# Swaps on a Helical Minibinder for a Tsr3-Family rRNA Aminocarboxypropyltransferase

The target is the 16S/18S rRNA aminocarboxypropyltransferase Tsr3 C-terminal domain-containing protein from a Planctomycetota bacterium.

Target sequence: MISPVTIIRSVKERKERCTIWPLRQHPLVHVAGYPFKNKPEVGQATLLWTEGPPLSAADSGRPLLLLDASWRRALAMRVHFPGLECRSLQGIKTAYPRTSRYGTDPEDGLATVEALYAACRILGLPTEGLLDHYLWAGDFLAANGWKQSGVQKTPVDVE

Starting binder sequence: SFFSEADEELFREIFYELREAFRDALALRGLSDPNDPRYQRLFRLFDEGFDRAREEARRSGVSSLEEALARFGRMLSEILRQ

Predicted complex (target, then binder):
């Protein structure tokens, strides 16, 4: 079985600072540790990367692969997934408050969960639950002009 | 065609990251003794494969870096399946 979304996470990164670690139980997402004991099968996935054509609805139907690591570690991880088409995210604003340690993180400085959410919106994948544990979800959605998911409208039976 | 000093540095950094990860992956599989002939053989295969990828990139220029690493990545996947 190939998950709709696979995220490779370096086991050297602190789980407390990892924006996608809470998603390991999400039905659309498979989180795998690097280095691999068993390399996850990703099929003909689209690799979300800092360079490449913009991700678009035409990429729908292919699995999505994200690499949650510093740029250099992501390059090393990428060696294990040769031949995948890369797509980039453009025009999406981050709300993640971080100081760059060793250069720009993937996807124009987006936190991994922000990149995942934006990609799912573009690909038409469900976004429910993706931001549930993201502290800056409200700021992120507002910065991009998006409505918060999960907001319930209480019915008022008035004509 | 010869890639720049920056390209050589990038290859060196990728090499060290991959080699450290490979060592850790072998340890997860119960192979961590540097005196074990299997350990030594696997690291020889790793080093030779990476050198081939680097040489291919050097001959073909920076635009082939991804392709050279892709061939190495396929070989690396086979090694780790053992």

Every structure and every binding outcome below is computed, judged from the interfaces of predicted complexes; none of it is measured.

## R to L at position 29

The first template is the starting design itself. This mutant swaps R to L at position 29, in the binder's first helix. The arginine side chain hydrogen-bonds to the backbone of the target's K37.

Next to the template, the mutant is predicted to bind the target worse, so the arginine stays. The model offers no trustworthy placement for L29. Leucine has no polar group with which to replace that hydrogen bond, which probably contributes.

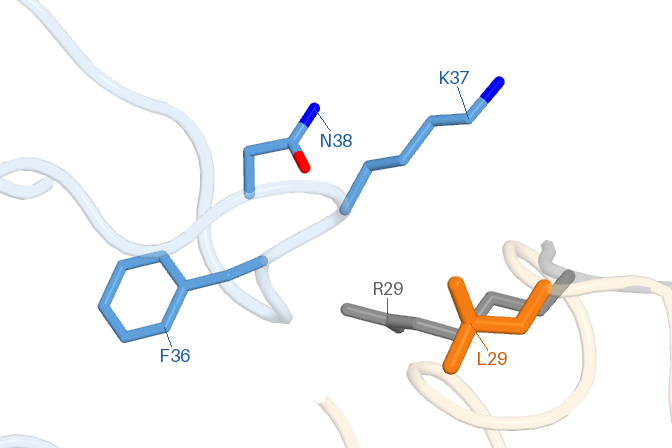
Close-up of R to L at position 29, laid onto the earlier design's pose, with the old side chain gray, the new one orange and target residues F36, K37 and N38 blue. Only one of the repeated predictions is pictured each time, with dashes for its possible hydrogen bonds; the text follows the consensus of the predictions, so the two can differ.

## L to V at position 76

Position 76 lies in the binder's third helix, where the leucine packs against the target's H80. The swap to V keeps the side chain nonpolar but makes it smaller.

By prediction, the swap may render the binder less potent than the template, and L76 is kept. V76 has no reliably modelled contacts to compare. A plausible reading is that the smaller side chain fills less of the space beside H80.

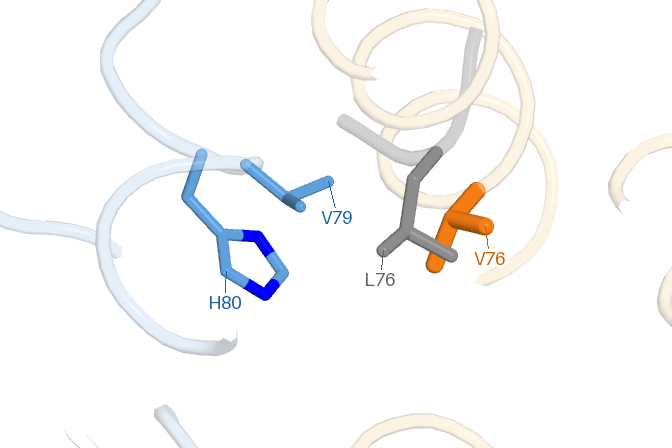
Close-up of L to V at position 76, with target residues V79 and H80.

## A to L at position 21

A21 sits in the first helix and makes a small packing contact with the target's Y34. This mutant puts a much bulkier nonpolar side chain, L, in its place.

Checked in silico, it looks like a binder downgrade, and the template is unchanged. The predicted complex is too uncertain to say where L21 goes. Its extra bulk may be hard to fit here, though the contacts cannot confirm that.

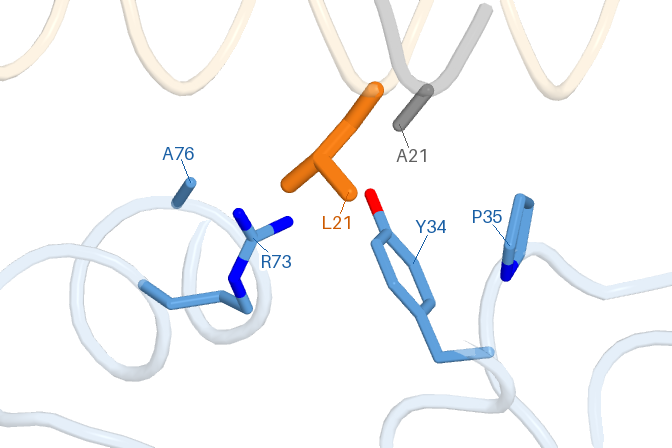
Close-up of A to L at position 21, with target residues Y34, P35, R73 and A76.

## A to D at position 21

The same alanine, still packed on Y34, is now swapped to D, which is modest in size and negatively charged.

So here's the deal with this mutant: it is predicted to bind the target better, and it becomes the new template. D21 forms salt bridges with the target's K12 and R73, hydrogen-bonds to Y34, and packs on Y34 and P35. The likely gain is charge: an acid now sits near two basic target residues, where alanine had nothing to offer them.

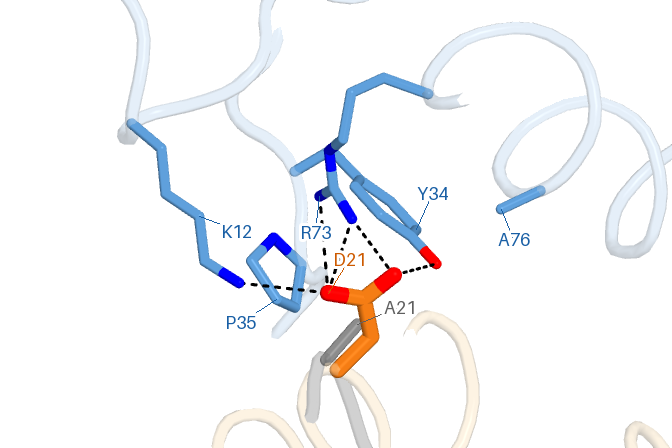
Close-up of A to D at position 21, with target residues K12, Y34, P35, R73 and A76.

## D to E at position 24

One helical turn further along, D24 packs on the target's P35. The swap to E keeps the negative charge and lengthens the side chain.

Compared with the template, this mutant is predicted to enhance affinity for the target, and E24 is carried forward. It still packs on P35 and adds a salt bridge with K12, probably because the longer side chain reaches that lysine. The improvement comes despite losses elsewhere: R29 gives up a hydrogen bond to the backbone of F36, and E66 no longer packs on R78.

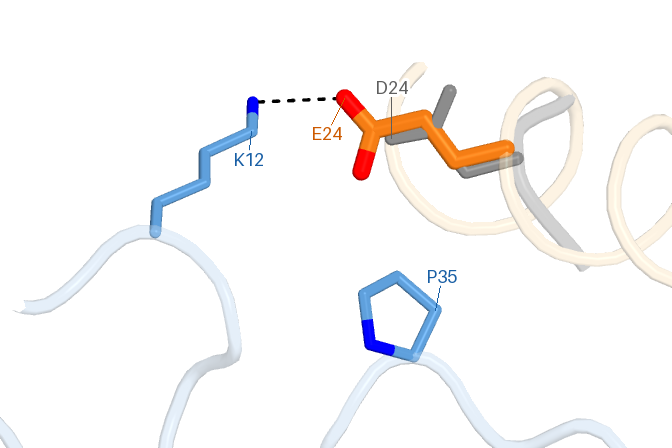
Close-up of D to E at position 24, with target residues K12 and P35.

## I to Q at position 14

I14, in the middle of the first helix, packs on the target's L75. The swap to Q replaces a nonpolar side chain with a polar one.

Next to the template, the mutant is predicted to bind far worse, so I14 remains. No dependable pose comes out for Q14. The likely problem is polarity, since an amide is a poor partner for a leucine.

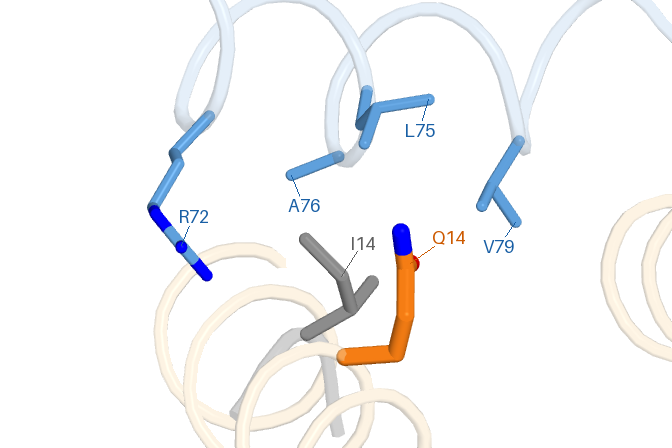
Close-up of I to Q at position 14, laid onto the earlier design's pose, with target residues R72, L75, A76 and V79.

## L to Y at position 18

L18 is one turn along from I14 and packs on the target's A76 and V79. This mutant brings in Y, a larger aromatic side chain with a hydroxyl group.

The swap may render the binder much less potent than the template, again by prediction, and it is dropped. Y18 cannot be placed with confidence. Tyrosine's size is a reasonable suspect beside two small target residues.

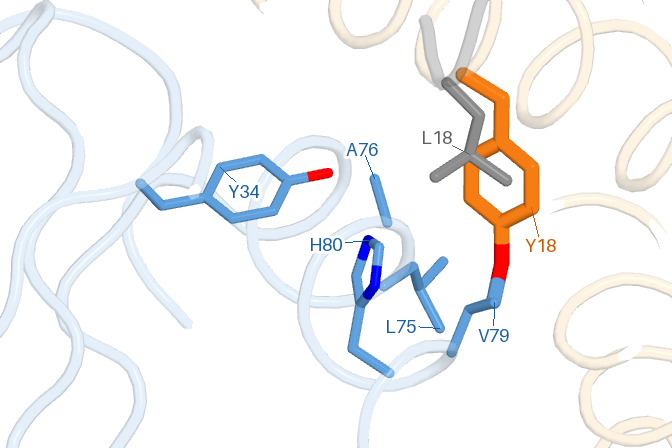
Close-up of L to Y at position 18, with target residues Y34, L75, A76, V79 and H80.

## L to F at position 10 with R to F at position 29

Two swaps arrive together in the first helix. L10 packs on the target's W71 and L75, while R29 now makes only marginal contact with K37. Both become F.

Checked in silico, the pair looks like a severe binder downgrade, and neither swap is kept. Neither phenylalanine has a pose worth interpreting. Arginine's charge is lost at position 29, as it was with leucine, but the double mutant cannot show how much of the damage comes from either position.

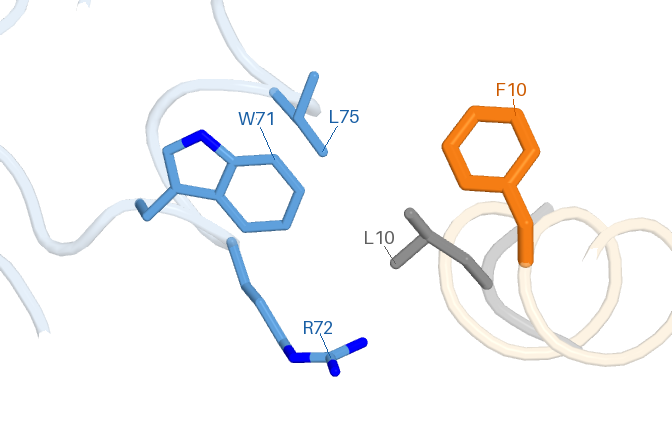
Close-up of L to F at position 10, from the mutant that also carries R to F at position 29, laid onto the earlier design's pose, with target residues W71, R72 and L75.

## F to Y at position 15 with V to P at position 62

This pair lies away from the contact surface. F15 is in the first helix and V62 in a loop, and neither has a steady contact with the target. The swaps are F to Y and V to P.

So here's the deal with this mutant: it is predicted to bind the target far worse, and the template stands. Target contacts don't explain the result, because there were none to lose. Proline restricts the backbone and tyrosine adds a polar group, so either could disturb the binder's own fold; the two effects are not separated.

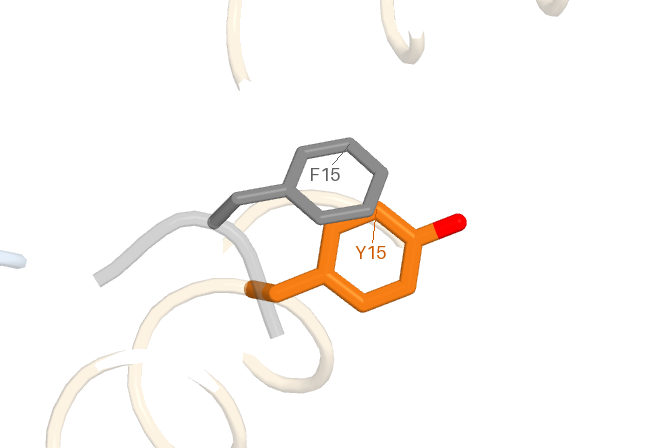
Close-up of F to Y at position 15, from the mutant that also carries V to P at position 62, with no target residue close enough to be drawn.

## R to W at position 29

Position 29 is tried again, this time alone and with W. In the template, R29 still only grazes the target's K37.

Compared with the template, the mutant is predicted to reduce affinity for the target, and R29 stays. Yet W29 has a modelled pose, packing on K37 and hydrogen-bonding to its backbone. On paper that is more contact than the arginine makes, so the local contacts don't account for the loss.

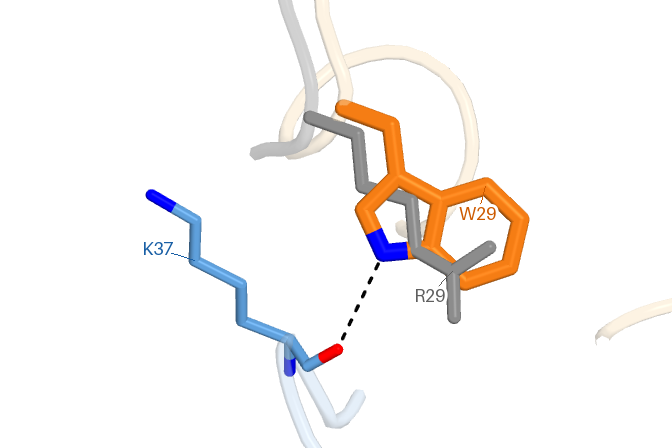
Close-up of R to W at position 29, with target residue K37.

## L to S at position 69

L69, in the third helix, packs on the target's V79. The swap to S leaves a small polar side chain there.

Next to the template, the mutant is predicted to bind about equally well. With no gain to carry forward, the leucine stays. S69 hardly reaches V79, which suggests that this particular packing contact contributes little to the predicted binding.

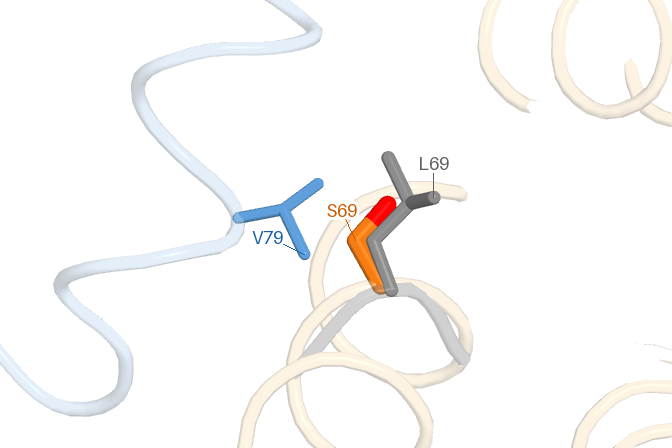
Close-up of L to S at position 69, with target residue V79.

## D to E at position 21

D21, brought in earlier, now hydrogen-bonds to the target's Y34, packs on Y34 and P35, and forms a salt bridge with R73. This mutant swaps it to E, with the same charge on a longer side chain.

The swap may render the binder much less potent than the template, according to the prediction, so D21 is retained. E21 has no settled position in the model. Since charge is unchanged, the added length is the likelier culprit, and the bulkier leucine also fared worse here.

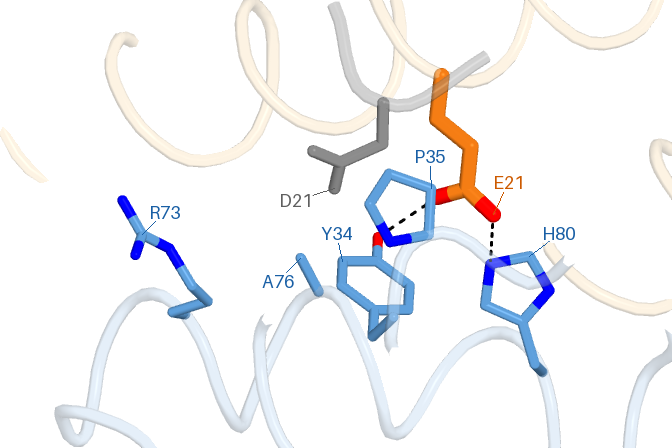
Close-up of D to E at position 21, with target residues Y34, P35, R73, A76 and H80.

## L to K at position 18

L18 still packs on the target's A76 and V79. Here it is swapped to K, long and positively charged.

Checked in silico, this looks like a steep binder downgrade, and L18 stays. The model gives K18 no convincing placement. A charged group is poorly suited to a nonpolar patch, and several target residues nearby are themselves basic.

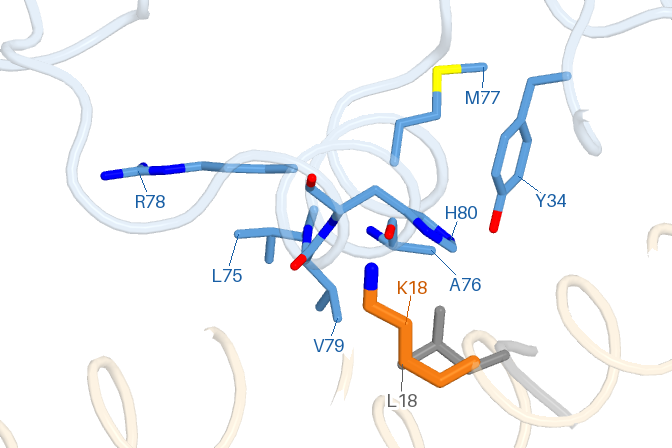
Close-up of L to K at position 18, laid onto the earlier design's pose, with target residues Y34, L75, A76, M77, R78, V79 and H80.

## R to Y at position 74

R74, in the third helix, packs on the target's P82. The swap to Y trades a positive charge for an aromatic ring.

So here's the deal with this mutant: it is predicted to bind the target far better, and it becomes the template. Y74 still packs on P82, and aromatic rings generally pair well with proline. Elsewhere, L10 gains packing on R72 and E66 on R78. The contact at position 74 is of the same kind as before, so the listed contacts only partly explain so large a gain.

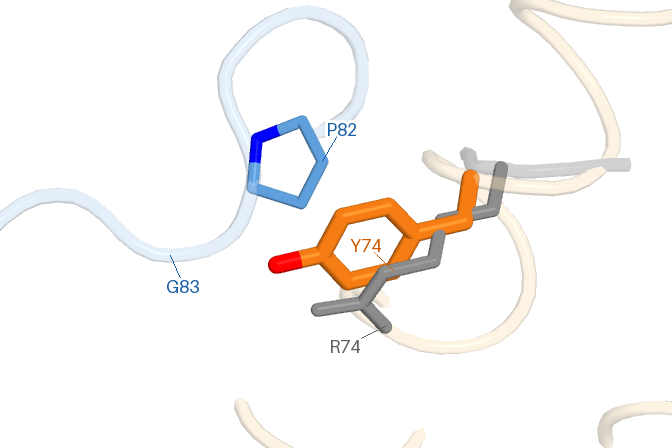
Close-up of R to Y at position 74, with target residues P82 and G83.

## L to R at position 69

Position 69 returns, with L69 packed on the target's V79 as before. This time the swap is to R, which is long and positively charged.

Compared with the template, the mutant is predicted to reduce affinity for the target drastically, and L69 stays. R69 has no credible pose. Because serine was tolerated here, losing the leucine is not enough to explain the drop; arginine's size or charge is the likelier cause, with the target's R78 close by.

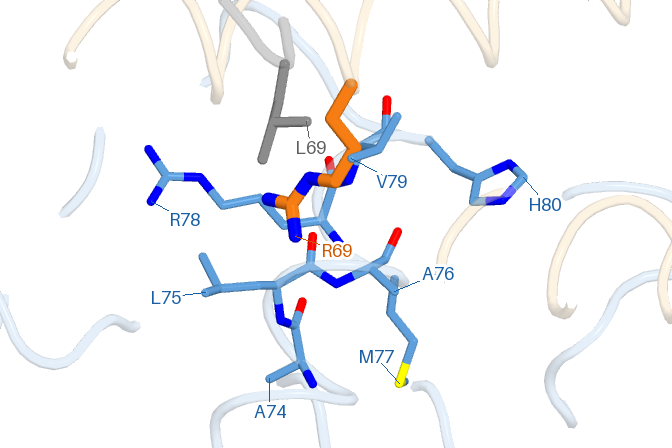
Close-up of L to R at position 69, laid onto the earlier design's pose, with target residues A74, L75, A76, M77, R78, V79 and H80.

## A to S at position 25 with L to E at position 80

Two swaps come together at separate sites. A25, in the first helix, lightly touches the target's P35 and F36, and becomes S. L80, in the third helix, lightly touches H80, and becomes E.

Next to the template, the double mutant is predicted to bind the target better, and both swaps are carried forward. S25 hydrogen-bonds to the backbone of F36. E80 forms a salt bridge with K39 and a hydrogen bond to H80. R29 gains packing on K37, while I14 loses its packing on L75. Polar partners replacing faint contacts may explain the gain, but the share of each swap is unknown.

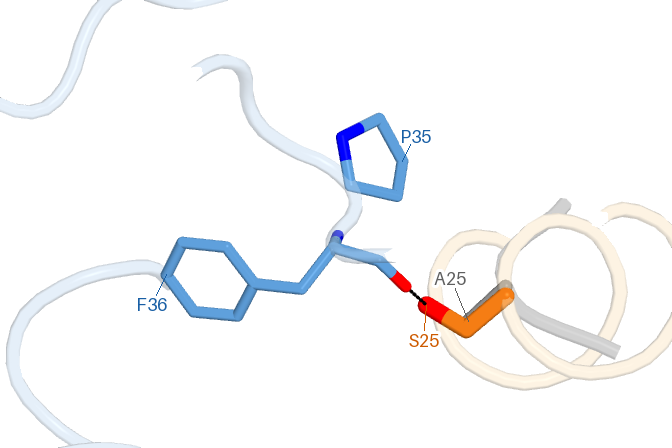
Close-up of A to S at position 25, from the mutant that also carries L to E at position 80, with target residues P35 and F36.

## The final design

The last template is the overall best, predicted to bind far better than the starting design. It carries D21, E24, S25, Y74 and E80, and its interface is modelled with confidence.

Final binder sequence: SFFSEADEELFREIFYELREDFRESLALRGLSDPNDPRYQRLFRLFDEGFDRAREEARRSGVSSLEEALARFGYMLSEIERQ

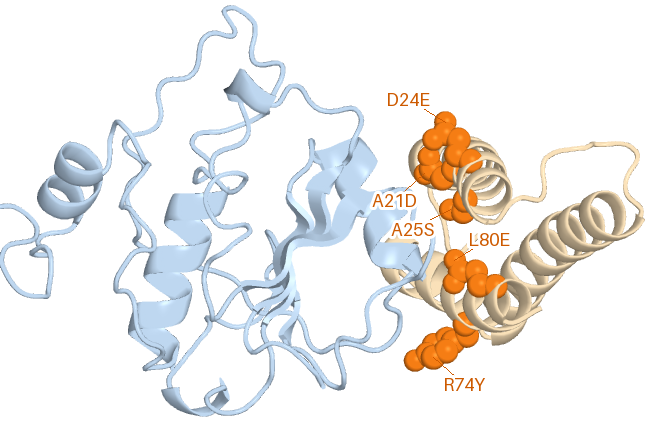
The whole final complex, with the target pale blue, the binder pale orange and the side chains that differ from the start shown as orange spheres.

## What this target wants from a binder

The predictions favor a first helix with a nonpolar stripe flanked by acids. L18 faces A76 and V79, and both a bulky aromatic and a lysine fail there. Position 14 favors isoleucine over polar glutamine. L10 packs on W71 and R72, but its only test was combined with another swap, so its preference remains open.

Around that stripe the target is rich in basic residues, and acids of the right length suit it. Position 21 favors aspartate over alanine, leucine and glutamate, whereas position 24 favors glutamate over aspartate. E13 and E17 also form modelled salt bridges with R72 and R73, though neither was varied. Position 29 favors arginine over leucine and tryptophan, for reasons the contacts leave unclear.

On the third helix, Y74 against P82 is strongly favored over arginine, and L76 beside H80 is favored over valine. Position 69 accepts leucine or serine but not arginine. S25 and E80 are favored as a pair, with their separate merits unresolved. E66 packs on R78 but lies near the target's E51, a like-charge pairing that remains untested.

What the predictions advise against is polar or oversized side chains in the nonpolar stripe, extra positive charge near R78, and the combined changes at positions 15 and 62, which are costly even without touching the target.